Interviewer: The target is a bacterial DUF2087 domain-containing protein, or possibly one domain of it: MSRDPIEGYFDREGRLMLWPSRKRGDLRQLVLKRLIARFEPEREYSEMEVNAILKAAHTFEDPALLRRELFDGGFLDRLPDGSRYRRIISEDDASPPA

The starting design is an 81-residue minibinder: PSKIFIVKAKFKKKGTAEFIVKDKDTGEEKKRTAANVDSLEQAKIVGEALVRDALFYDADLELKAEYDPKKKILTITFFVN

Predicted structure:
């Protein structure tokens, strides 16, 4: 029987309410994969737009942390001008829907 | 069990709960606050996640819980097997 290993990090509305500890990079990756789903694959975002999406996605008032983690984790790309972001398409995102 | 954790969840106003997670073997405690914890069942789910967060490995957990409605504290004992 499988359980969602990150269920306890989200509220019943699907918002992130706890950031996994530093030693749980595996859980951090799962959280980030869930968060990036709020971004459209072919859209450019300003930093303010990224922060607005992240603010709606979590409860602890630290969108800069999550933006940095999404960038460092390879989920968001920063364009050459440094002020624009785009979602990176992963192998999982390329899989057809069920 | 190989380890025991004690989690105390104190329910605050507006669905906020404060969690103190104590590793009974080392005495180490960590405090976490979570929003939108508005039931004992949600608090058990969060408490389990915080224990698994501290363990670094997959393990079977058994729990026993007691709720004190006067103090608004749920005390959860996790037995790591």
């Amino acid at each position: 029987m499988s359980r969602d290993p990150i269920e306890g990090y989200f509220d019943r509305e699907g918002r992130l309410m706890l950031w996994p500890s530093r030693k749980r990079g595996d859980l951090r990756q799962l959280v980030l994969k869930r968060l990036i789903a709020r971004f459209e694959p072919e859209r450019e975002y300003s930093e303010m737009e990224v922060n607005a999406i992240l603010k709606a996605a979590h409860t602890f008032e630290d969108p800069a942390l999550l933006r940095r983690e999404l960038f460092d984790g390879g989920f968001l790309d920063r364009l050459p001008d440094g002020s624009r972001y785009r979602r990176i398409i992963s192998e999982d995102d390329a899989s057809p829907p069920a | 069990p190989s380890k025991i954790f004690i989690v105390k969840a104190k329910f605050k106003k507006k669905g906020t709960a404060e969690f103190i997670v104590k590793d009974k073997d080392t005495g180490e405690e960590k405090k976490r606050t979570a929003a939108n914890v508005d039931s004992l069942e949600q608090a058990k789910i969060v408490g389990e996640a915080l224990v698994r967060d501290a363990l670094f490995y997959d393990a079977d957990l058994e729990l026993k819980a007691e709720y004190d409605p006067k103090k608004k504290i749920l005390t959860i004992t996790f037995f790591v097997n």

How does it sit?

Designer: Structures and outcomes here are computed rather than measured, with each effect coming from a comparison of predicted interfaces. The binder's third strand lies against target Met17, Leu18 and Thr59, and the following loop meets target Asp11 and Arg12. Its first helix runs across target Glu7, Gly8 and Tyr9 toward Ser21 and Arg24.

Interviewer: Each round makes a swap in the parent sequence, the best design so far. What does Gln42 to Tyr do?

Designer: The predicted effect is positive. In the binder's helix, glutamine only grazes target Phe10 and Met17. Tyrosine hydrogen-bonds to the target backbone at Glu7 and Phe10 and rests against Asp11, Arg12 and Met17, while binder Ser39 gains a hydrogen bond to target Arg12. A ring with a polar tip seems to suit this partly polar surface. The swap joins the parent sequence.

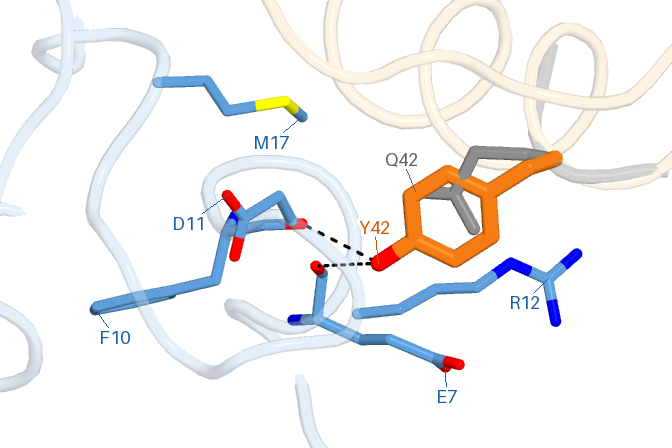
Gln42 to Tyr by target Glu7, Phe10, Asp11, Arg12 and Met17, with the old side chain gray, the new one orange and target residues blue. These views use one predicted model apiece and draw its polar contacts as dashes; the text counts only contacts that most of the models share.

Interviewer: What about Ala35 to Thr, in the strand?

Designer: It underperforms badly in silico. Alanine sits against target Thr59. Threonine hydrogen-bonds to it instead, but binder Tyr42 loses its bond to the target's Glu7 backbone. The branched side chain may nudge the binder out of place, so alanine stays.

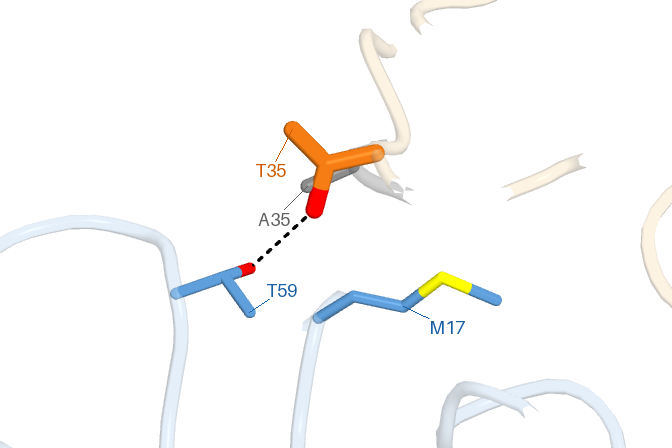
Ala35 to Thr beside target Met17 and Thr59.

Interviewer: And Asn36 to Thr, in the loop?

Designer: The predicted effect is about neutral. Threonine still touches target Asp11 but lacks asparagine's hydrogen bond to it, and binder Arg32 slips off target Leu18. That hydrogen bond appears dispensable. With nothing gained, the parent sequence keeps asparagine.

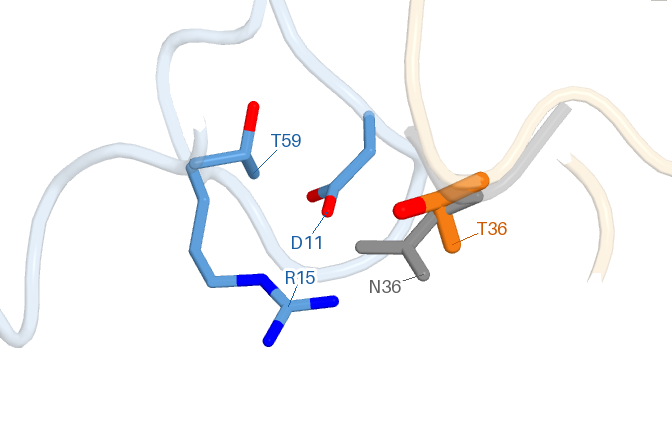
Asn36 to Thr near target Asp11, Arg15 and Thr59.

Interviewer: How does Ala35 to Leu fare?

Designer: The predicted effect is strongly negative. Leucine touches target Thr59 as alanine does, but binder Arg32 loses contact with target Leu18. With both a polar and a nonpolar replacement falling short, limited room is the likely explanation.

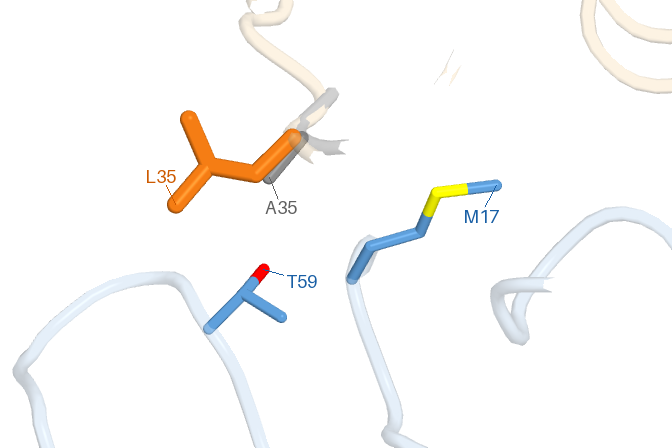
Ala35 to Leu alongside target Met17 and Thr59.

Interviewer: What happens with Arg32 to Tyr?

Designer: That strand swap underperforms by a wide margin in silico. Arginine lies against target Leu18 and hydrogen-bonds to the Trp19 backbone. Tyrosine keeps only the Leu18 contact, and binder Val37 leaves target Met17. Arginine's flexible chain and hydrogen-donating tip probably do a double job that the rigid ring cannot.

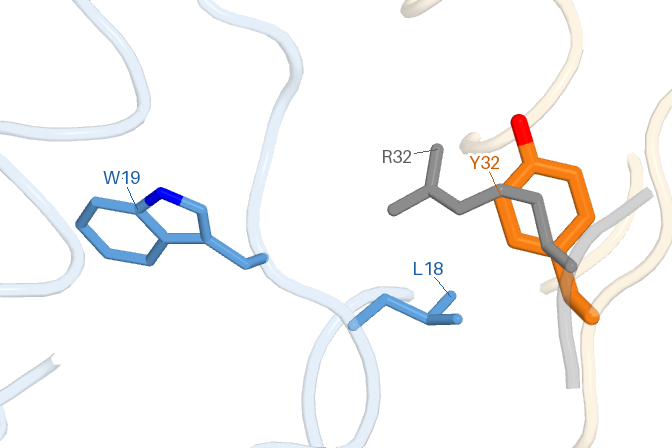
Arg32 to Tyr with target Leu18 and Trp19.

Interviewer: Back in the helix, Leu50 to Ser?

Designer: A large negative effect is predicted. Leucine meets target Leu18, whereas serine finds no lasting partner. Backbone hydrogen bonds appear from binder Ala49 to target Tyr9 and binder Leu55 to target Arg24, but binder Val37 loses target Met17 and Tyr42 loses its bond to target Glu7. The new bonds apparently cannot replace the hydrophobic fit.

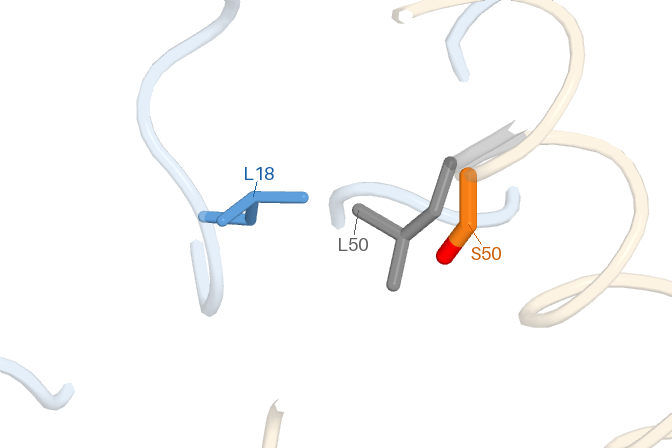
Leu50 to Ser opposite target Leu18.

Interviewer: And Asp53 to Phe?

Designer: In silico, it underperforms severely. This helix aspartate nestles against target Tyr9 and Ser21, hydrogen-bonding to both side chains and the Ser21 backbone. Phenylalanine cannot make those bonds, a plausible cause, though the variant has no reliable placement to inspect.

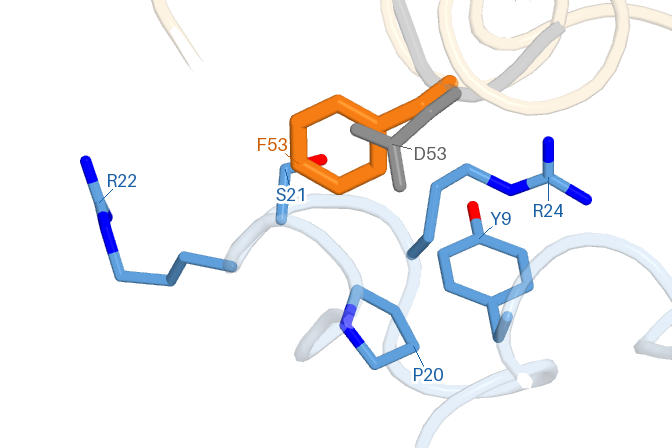
Asp53 to Phe, overlaid on the earlier design's pose, with target Tyr9, Pro20, Ser21, Arg22 and Arg24.

Interviewer: What does Val46 to Leu bring?

Designer: A strongly negative predicted effect. From the helix, valine only brushes target Gly8, Met17 and Leu18, and with leucine the binder's position becomes uncertain. Such light contacts don't explain the result, though a longer side chain might crowd the interface.

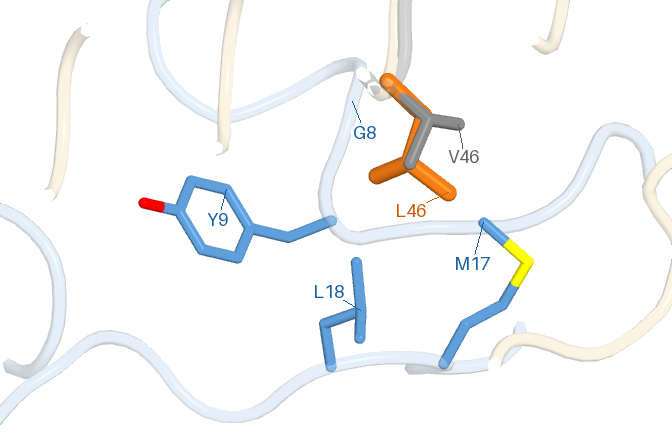
Val46 to Leu, superimposed on the earlier design's pose, among target Gly8, Tyr9, Met17 and Leu18.

Interviewer: How about Asn36 to Gln?

Designer: It underperforms heavily in silico. Glutamine stays against target Asp11 without asparagine's hydrogen bond. Threonine loses that bond too at no clear cost, so the extra length is the likelier problem.

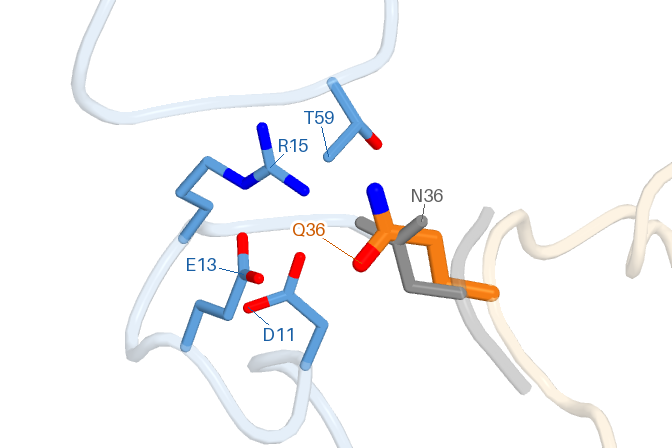
Asn36 to Gln near target Asp11, Glu13, Arg15 and Thr59.

Interviewer: Where does Ala49 to Glu land?

Designer: Its predicted effect is sharply negative. This helix alanine fits against target Gly8 and Tyr9, while the glutamate variant cannot be placed with confidence. Glycine allows a close approach, which probably leaves little space for a long, charged side chain.

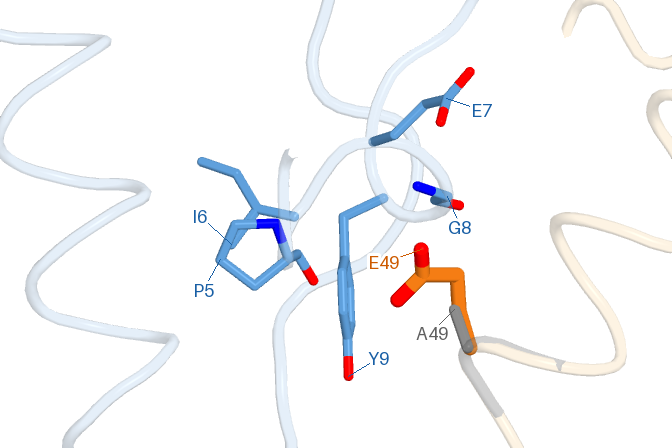
Ala49 to Glu, set onto the earlier design's pose, with target Pro5, Ile6, Glu7, Gly8 and Tyr9.

Interviewer: And Asn36 to Glu?

Designer: The variant underperforms greatly in silico. Glutamate forms a salt bridge with target Arg15, but replaces the hydrogen bond to target Asp11 with a close approach of like charges. Repulsion may contribute, yet neutral glutamine also fares poorly, so length remains the shared suspect.

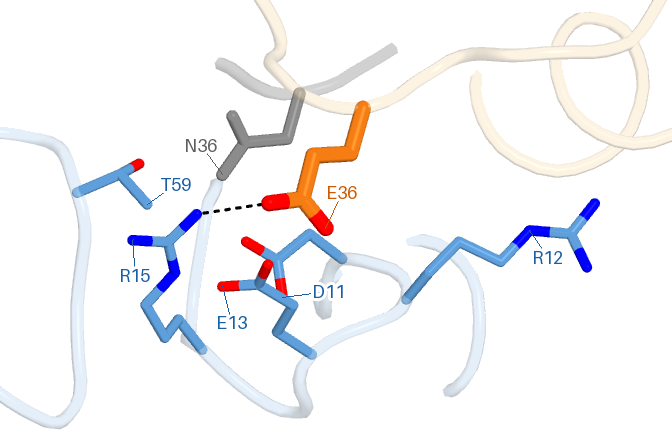
Asn36 to Glu amid target Asp11, Arg12, Glu13, Arg15 and Thr59.

Interviewer: What comes of Leu50 to Ala?

Designer: The predicted effect is large and negative, and no dependable binding arrangement emerges. Alanine is presumably too short to reproduce leucine's contact with target Leu18. Since it is nonpolar, serine's polarity alone seems not to be the trouble here.

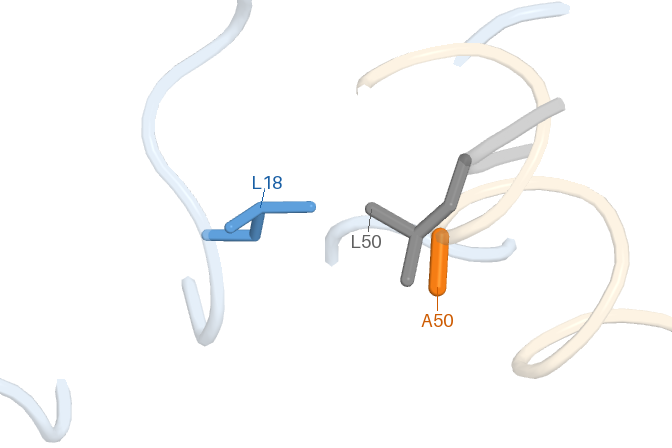
Leu50 to Ala facing target Leu18.

Interviewer: What about Tyr42 to Glu?

Designer: It underperforms the parent sequence by a long way in silico. Glutamate makes a salt bridge with target Arg12, binder Asn36 gains a backbone hydrogen bond to that arginine, and binder Glu48 pairs with target Arg3. But tyrosine's packing and bonds to the target backbone vanish, as does binder Ser39's bond to Arg12. Charge pairing seems a poor substitute for the ring's fit.

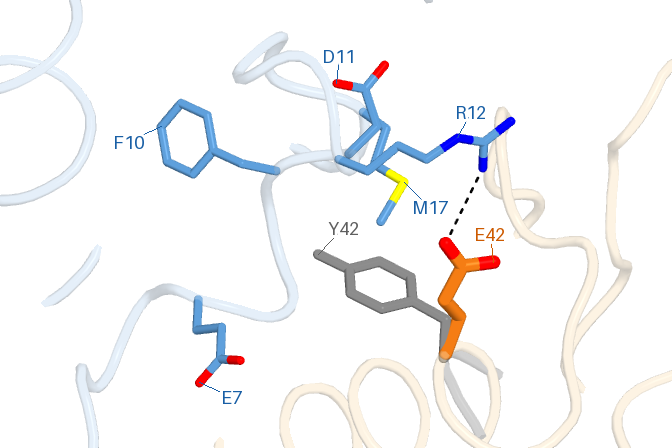
Tyr42 to Glu by target Glu7, Phe10, Asp11, Arg12 and Met17.

Interviewer: And Ser39 to Pro, in the loop?

Designer: The prediction is a strongly negative effect, with the binder's placement in doubt. Proline lacks the hydroxyl serine can offer target Arg12, and it also restricts the backbone. Either could be responsible.

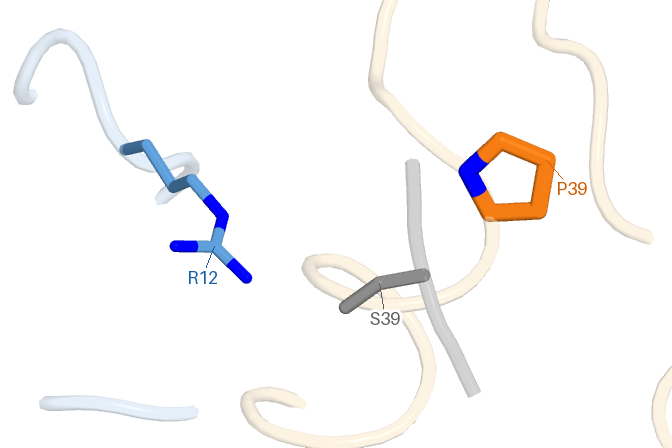
Ser39 to Pro, mapped onto the earlier design's pose, beside target Arg12.

Interviewer: How does Tyr42 to Thr compare?

Designer: It underperforms drastically in silico and yields no trustworthy arrangement. Threonine has a hydroxyl, but probably cannot reach the target backbone at Glu7 and Phe10 or cover the surface that tyrosine does.

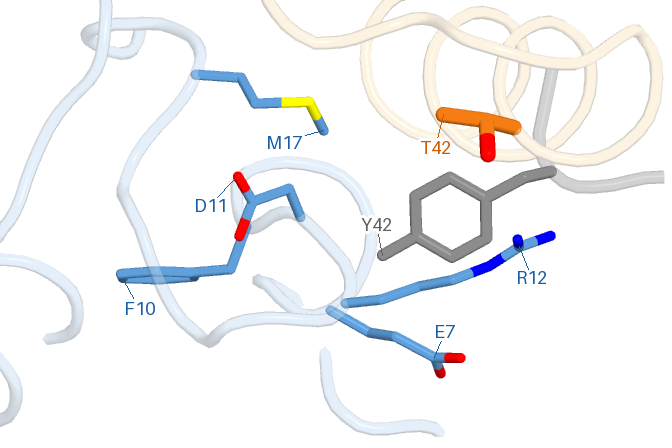
Tyr42 to Thr with target Glu7, Phe10, Asp11, Arg12 and Met17.

Interviewer: What does Leu50 to Phe do?

Designer: Its predicted effect is heavily negative. Leucine's contact with target Leu18 gives way to an unresolved placement. Smaller residues and this larger ring all fall short, suggesting that leucine's shape matters, perhaps for the binder's own fold too.

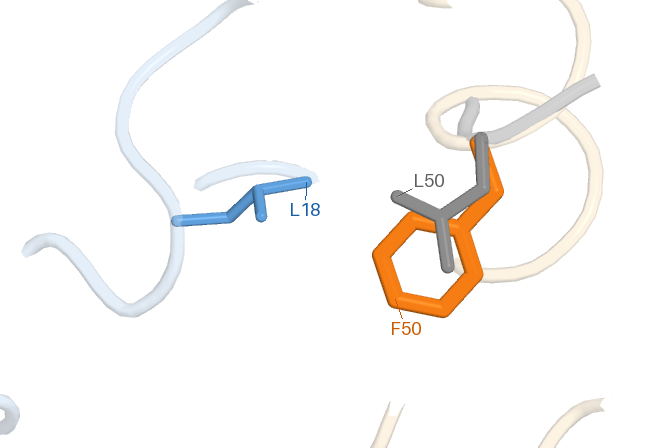
Leu50 to Phe across from target Leu18.

Interviewer: And Phe56 to Gly, in the loop after the helix?

Designer: It outperforms the parent sequence in silico and is kept. Phenylalanine leans on target Lys23, whereas glycine only skims Lys23 and Arg24. However, binder Asp53 now rests against target Arg24, and binder Asp58 forms a salt bridge with it. Less bulk or more flexibility may let the loop settle against this positively charged patch.

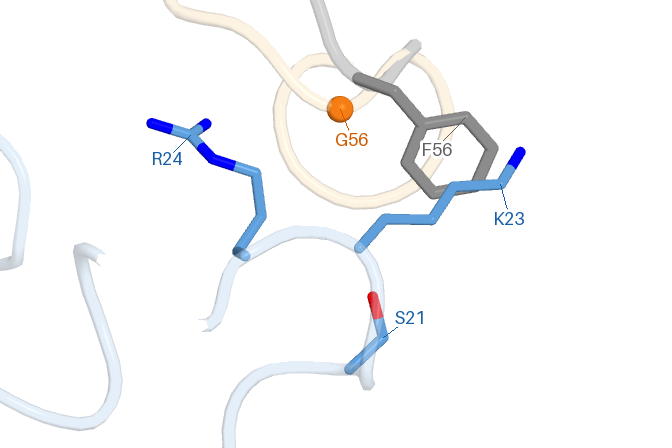
Phe56 to Gly near target Ser21, Lys23 and Arg24.

Interviewer: Which design is best overall?

Designer: The one carrying Gln42 to Tyr and Phe56 to Gly. It far outperforms the starting design in silico, and its predicted interface is confident: PSKIFIVKAKFKKKGTAEFIVKDKDTGEEKKRTAANVDSLEYAKIVGEALVRDALGYDADLELKAEYDPKKKILTITFFVN

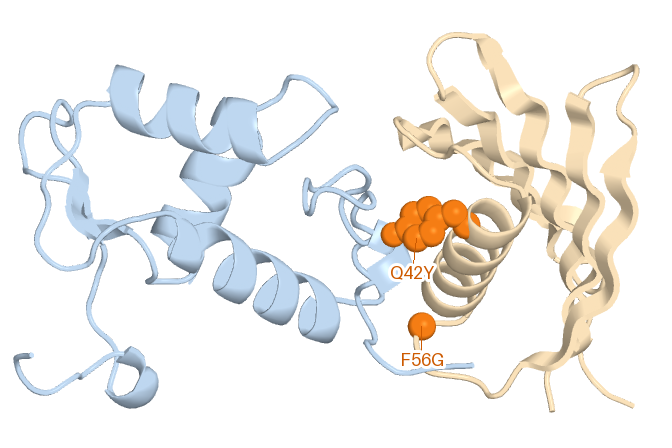
The whole final complex, with the target pale blue, the binder pale orange and side chains that differ from the start as orange spheres.

Interviewer: So what does this target want from a binder?

Designer: The predictions favor tyrosine at binder position 42, reaching the target backbone at Glu7 and Phe10, and aspartate at 53, bonding to target Tyr9 and Ser21. Target Leu18 is best met by binder Leu50 and Arg32, whose tip also reaches the target's Trp19 backbone. Binder Ser39 and Asp38 supply polar partners for target Arg12, and glycine at 56 appears to help binder Asp58 reach target Arg24.

Elsewhere the predictions favor compact binder side chains: alanine at 35 and 49, valine at 46, and asparagine or threonine at 36. They argue against extra bulk at those positions, proline at 39, resizing Leu50, and trading a close fit or an established hydrogen-bond network for a new salt bridge.